Mutating a minibinder against a MutS-like protein

The target is a DNA mismatch repair protein MutS-like N-terminal domain-containing protein from Bacteroidota.

Target sequence: MKKNPINKEHYKSFRTIRNKYPGAVVLLKLAGDYTAFGDHAAIIHRLTGHCLSTLPGIGTICSFSFAETDSILHKLVKAGHKVALCEPLEKL

Starting minibinder and first template: SINEWVPLFLGKPDPSDEDLENEISKYKKSAGKYADKEAIKIAKKVYKKLKKDAEEKRKKKNN

Modelled complex:
């Protein structure tokens, strides 16, 4: 079911980036999707209506395809949010 | 590992051309050959939409 095993290391990465850039909504690139966590996932849901999921041990997430991403980002930035599109330095 | 992440930032609703080029340049320097070309394409698309909105907002205020 879960093609992209979102794990606690991804959640820790989100927290690290959020602490480093507290004014930015953080999107992590995970295989074929971007994923937002916690309060950032809630922001995206509120602005776009995109569905939330809950993962055990991690909490709330919002994942969306690359095809959806430009429209979601457009809405976030128009609402006044700074956005960080984050790619890992190591490929999958 | 996935413990190092390189951000490409977007954040101005009325960005200049320089704003976009500066963010892409910083991202490419940090990511090197692993720079995600799709992320850059997305950023450029969003940037175009934001510039179009700002221009249309100015025109609607005048109409």
């Amino acid at each position: 079911m879960k093609k992209n095993p979102i794990n606690k290391e991804h959640y820790k990465s989100f927290r690290t980036i959020r602490n480093k850039y507290p004014g930015a909504v953080v999107l992590l690139k995970l295989a074929g999707d971007y994923t937002a966590f916690g309060d950032h996932a809630a922001i995206i849901h509120r602005l776009t209506g995109h569905c939330l999921s809950t993962l055990p041990g991690i909490g709330t997430i919002c994942s969306f395809s690359f095809a959806e991403t430009d429209s979601i980002l457009h809405k976030l930035v128009k609402a006044g949010h700074k956005v960080a599109l984050c790619e890992p330095l190591e490929k999958l | 590992s996935i413990n190092e992440w390189v951000p490409l930032f977007l954040g101005k609703p009325d960005p200049s051309d320089e704003d976009l080029e500066n963010e892409i340049s910083k991202y490419k320097k940090s990511a090197g050959k692993y720079a995600d070309k799709e992320a850059i394409k997305i950023a450029k698309k969003v940037y175009k939409k934001l510039k179009k909105d700002a221009e249309e907002k100015r025109k609607k205020k005048n109409n």

All structures here, and all verdicts on whether a mutation helps or harms binding, come from computation rather than measurement.

1. The mutant V6H, L8H, K45M, V46P ranks far lower than the template, and no reliable complex is predicted. In the template, binder Val6 and Leu8 lie in a strand whose backbone hydrogen-bonds to target Glu87 and Leu85, while Lys45 and Val46, in the binder's second helix, rest against target Asp70. Proline disrupts helices, which makes V46P a likely culprit, though its effect is not isolated.

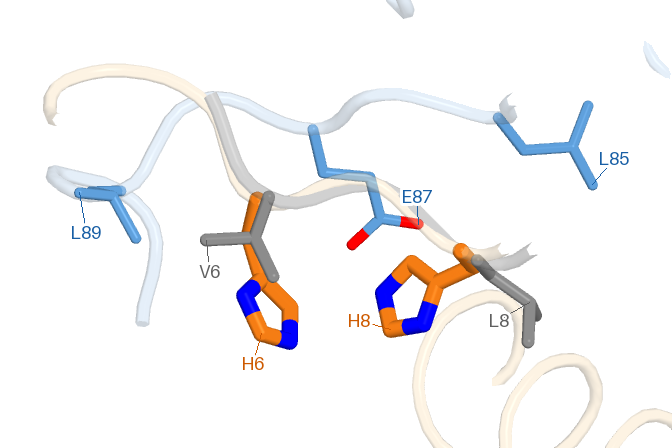
V6H and L8H, with old side chains in gray, new ones in orange, and target Leu85, Glu87 and Leu89 in blue. Each close-up shows one of several predicted models, with close polar atoms joined by dashes; the discussion ignores those that don't recur across predictions.

2. With L8I and P13L, predicted binding is improved. Binder Ile8 keeps the backbone hydrogen bond to target Leu85. In a binder loop, Pro13 only grazes target Val77, whereas Leu13 settles against both Val77 and Lys78. The added nonpolar contact plausibly explains the gain, although either mutation may contribute. This mutant becomes the template.

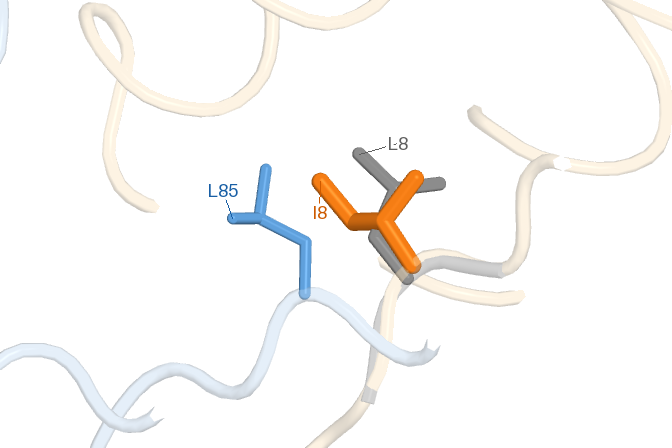
L8I beside target Leu85.

3. N3F with I8W is computed to be strongly unfavorable. Binder Phe3 reaches target Glu9, where Asn3 has no lasting contact, and Trp8 lies against target Leu85 while retaining the backbone bond. These added contacts do not explain the loss.

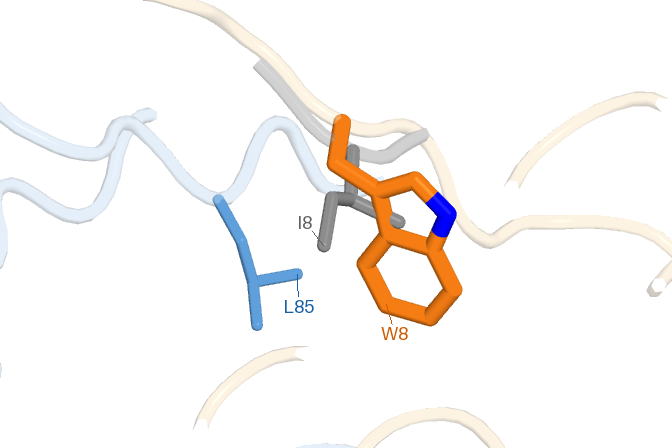
I8W beside target Leu85.

4. The combination E4M, K12M, Y27T, A39D is far inferior by the score, and its placement on the target is uncertain. In the template, binder Tyr27 and Ala39 both touch target Glu87. Aspartate at position 39 would put one negative charge beside another, and threonine would shorten the reach of position 27. Either could be costly.

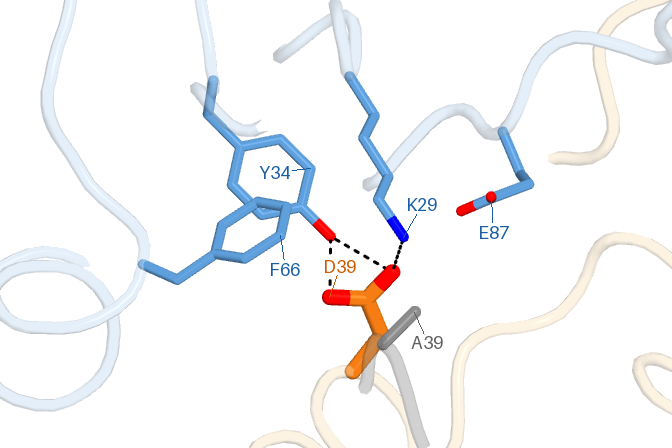
A39D among target Lys29, Tyr34, Phe66 and Glu87.

5. L10K and L50M greatly reduce predicted binding. Binder Leu10 contacts target Leu73 and forms a backbone bond with Val83, but Lys10 merely brushes Lys82. Of the target residues under binder Leu50 (His74, Val77 and Lys78), Met50 retains only Val77. The binder also shifts, and its Trp5 loses target Ser13. A charge at a nonpolar site may be what dislodges the strand.

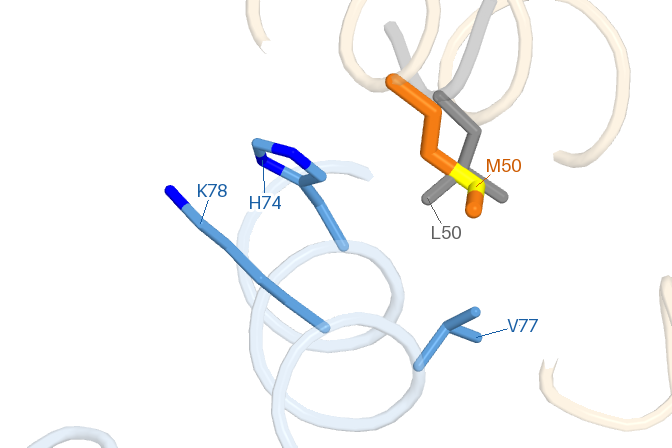
L50M with target His74, Val77 and Lys78.

6. The Y27V, K45N mutant ranks lower. Both new side chains are shorter, and the contacts of binder Tyr27 with target Glu87 and of binder Lys45 with target Asp70 become marginal. Gains elsewhere, including a salt bridge from binder Glu38 to target Lys29, apparently do not compensate.

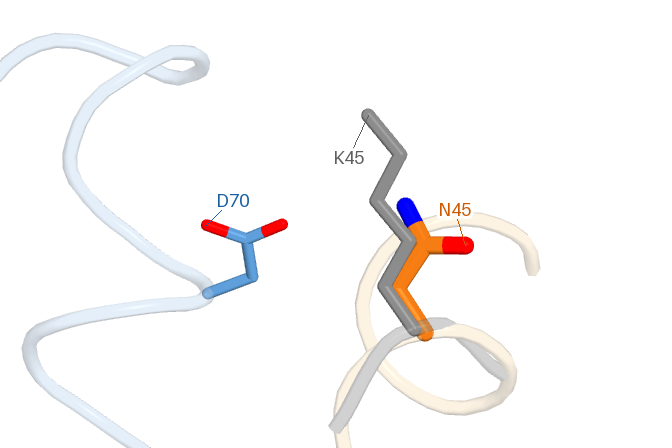
K45N beside target Asp70.

7. Together, V6L, F9H, V46P and D53G are computed to be highly unfavorable, leaving no dependable model of the complex. In the template, binder Phe9 lies against target Tyr21, Lys82 and Ala84, and binder Asp53 makes a hydrogen bond to target His74 and a salt bridge to Lys78. Histidine is more polar than phenylalanine, glycine cannot make those side-chain bonds, and proline again threatens the helix.

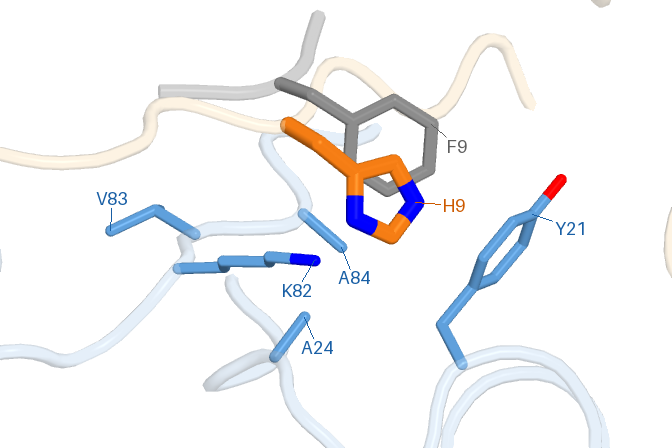
F9H with target Tyr21, Ala24, Lys82, Val83 and Ala84.

8. For F9L, S30A, D36E and K49I, predicted binding is sharply reduced. Binder Leu9 loses target Lys82, and Ile49 gives up the lysine's salt bridge to target Asp70. Binder Glu36 preserves the bridge to target Lys29, and position 30 remains peripheral. The losses at positions 9 and 49 seem the likelier causes, along with looser packing at binder Leu10, Leu13 and Ile42.

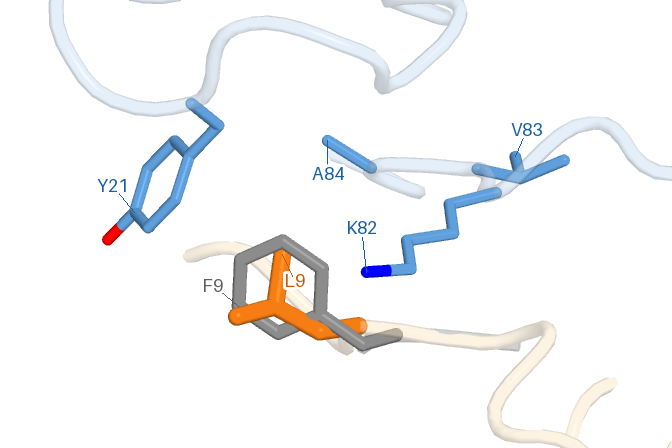
F9L with target Tyr21, Lys82, Val83 and Ala84.

9. I8Y plus G11P ranks far lower, and the binder cannot be positioned reliably. In the template, binder Ile8 bonds through its backbone to target Leu85, and Gly11 sits just past the strand, near target Val77, His81 and Lys82. Proline may forbid a loop shape that glycine allows, and tyrosine may be too bulky at position 8.

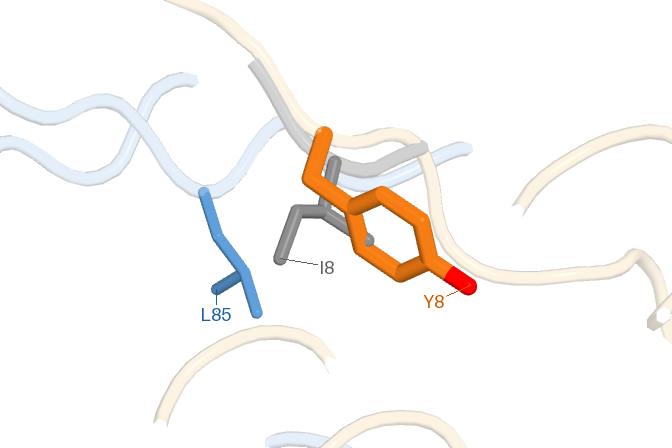
I8Y beside target Leu85.

10. The mutant W5S, P7R, A39V, D53L is much inferior by the score and yields no trustworthy complex. In the template, binder Trp5 hydrogen-bonds to target Ser13 and nestles among Ile17, Leu28, Lys29, Leu30, Cys86, Glu87 and Pro88. Serine could not fill this largely nonpolar pocket. Leucine at position 53 would also forfeit the polar bonds to target His74 and Lys78.

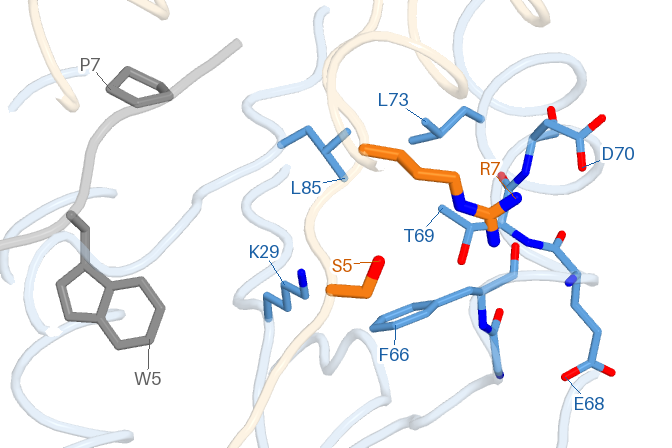
W5S and P7R, with the mutant overlaid on the template's pose and target Lys29, Phe66, Thr69, Asp70, Leu73 and Leu85 among the residues drawn.

11. W5Q with I8F is computed to be very unfavorable. Binder Gln5 loses the pocket contacts and only skims target Glu87. The neighboring backbone bonds, from binder Glu4 and Val6 to target Leu89 and Glu87, disappear too, while Phe8 keeps its bond to Leu85. This suggests that the tryptophan helps seat the start of the strand.

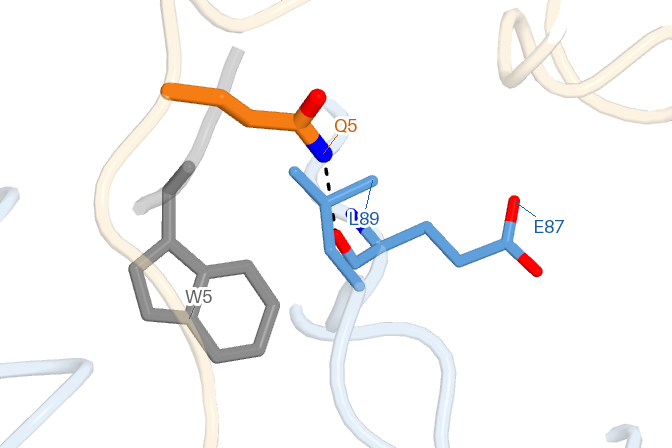
W5Q near target Glu87 and Leu89, with the template overlaid on the mutant's pose.

12. Predicted binding is greatly reduced by W5I, V6Y, G11I and K49Y. No credible bound arrangement emerges, so only the old contacts offer clues. The binder loses its pocket-filling tryptophan, its loop glycine and the lysine that pairs with target Asp70, and these effects cannot be separated.

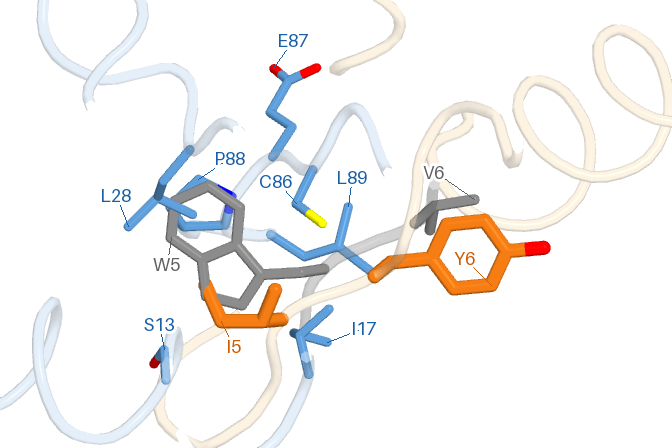
W5I and V6Y with target Ser13, Ile17, Leu28 and Cys86 through Leu89.

13. The E4K, W5I mutant ranks far lower. Binder Lys4 keeps the backbone bond to target Leu89 and also leans against it. Binder Ile5 reaches only target Ile17, Cys86 and Pro88, losing the Ser13 hydrogen bond and the rest of the pocket. Hydrophobicity alone seems insufficient here, probably because the site suits the breadth and hydrogen-bond donor of an indole ring.

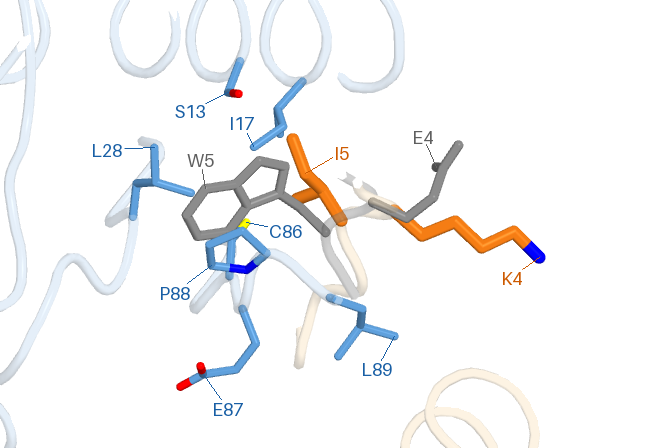
W5I and E4K with target Ser13, Ile17, Leu28 and Cys86 through Leu89.

14. V6A with K51Q is superior by the score. Binder Ala6 retains both the backbone bond to target Glu87 and the contact with Leu89, so valine's extra bulk appears unnecessary. Position 51 has no persistent target contact before or after. Binder Ile42 gains contact with target Phe66, but the mutated sites offer no clear explanation. Both mutations pass into the template.

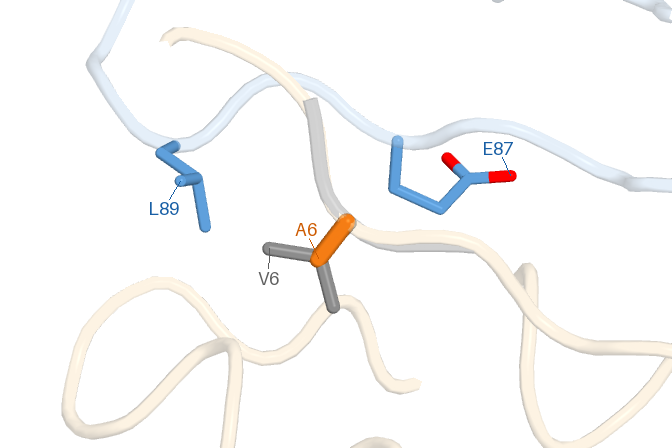
V6A beside target Glu87 and Leu89.

15. The set W5Y, L10V, A39Y, I42W is computed to be strongly unfavorable. Binder Val10 keeps the backbone bond to target Val83, Tyr39 adds a hydrogen bond to the backbone of target Leu85, and Trp42 trades target Phe66, Thr69 and Asp70 for Tyr34 and Leu85. Binder Tyr5, although aromatic, makes no stable target contact. The vacated pocket probably outweighs the gains.

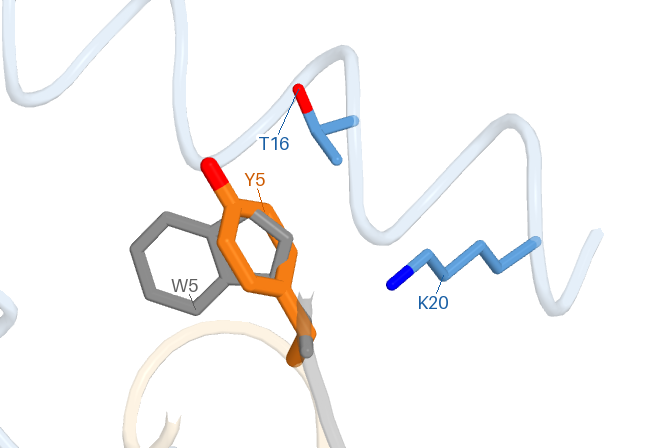
W5Y near target Thr16 and Lys20, with the template overlaid on the mutant's pose.

16. G11A and L50D rank far lower, with no well-defined complex. Binder Leu50 normally covers target His74, Val77 and Lys78, and burying aspartate against the valine would likely be costly. Alanine may also strain the loop: every mutant so far that replaces binder Gly11 lacks a reliable pose, though each carries other mutations.

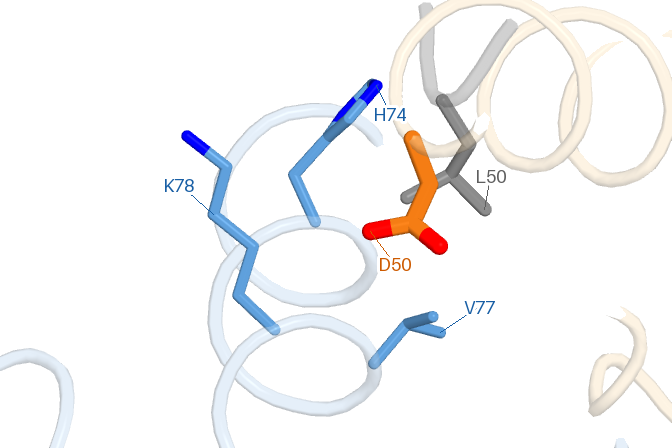
L50D with target His74, Val77 and Lys78.

17. With E4K, E38K, A43V and K61A, predicted binding is improved. Binder Lys4 keeps the backbone bond to target Leu89, Lys38 still touches target Phe66, and position 61 stays out of the interface. Binder Val43 now lightly meets target Leu85, and Val46 gains target His74. Snugger packing or a more positive charge near acidic target residues may help, but neither is isolated. The tolerance of E4K here points to W5I as the problem in mutant 13. All four mutations are kept.

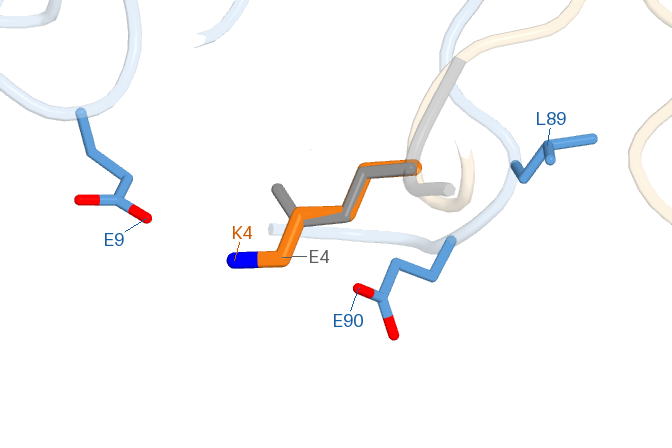
E4K with target Glu9, Leu89 and Glu90.

The best design overall is mutant 17, which ranks far higher than the start and carries E4K, V6A, L8I, P13L, E38K, A43V, K51Q and K61A.

Final sequence: SINKWAPIFLGKLDPSDEDLENEISKYKKSAGKYADKKAIKIVKKVYKKLQKDAEEKRKKANN

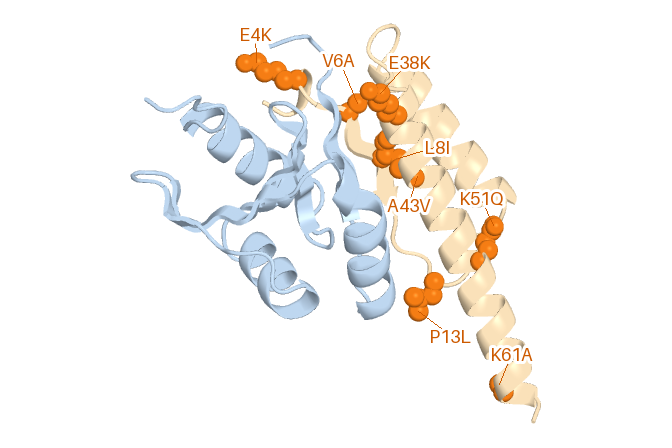
The final complex, with the target in pale blue, the binder in pale orange and side chains that differ from the start as orange spheres.

For this target, the predictions favor a binder whose positions 4, 6, 8 and 10 pair through the backbone with target Leu89, Glu87, Leu85 and Val83. Binder Trp5 appears to anchor this stretch in the pocket beside target Ser13. Around it, the favored binder has a small Ala6, an aliphatic Ile8, Phe9 against target Tyr21 and Leu10 against target Leu73. The following loop keeps Gly11 and presents Leu13 to target Val77 and Lys78.

On the binder's second helix, the predictions favor nonpolar Ile42, Val46 and Leu50 along the target helix from Phe66 to Lys78. Complementary charges border them: binder Lys45 and Lys49 near target Asp70 and His74, binder Asp53 at target His74 and Lys78, and binder Asp36, in the preceding loop, at target Lys29.

They disfavor replacing binder Trp5 or Gly11, aromatic residues at position 8, proline at 46, and charges at 10, 39 or 50. Because every mutant combines several mutations, these preferences for individual positions remain inferences.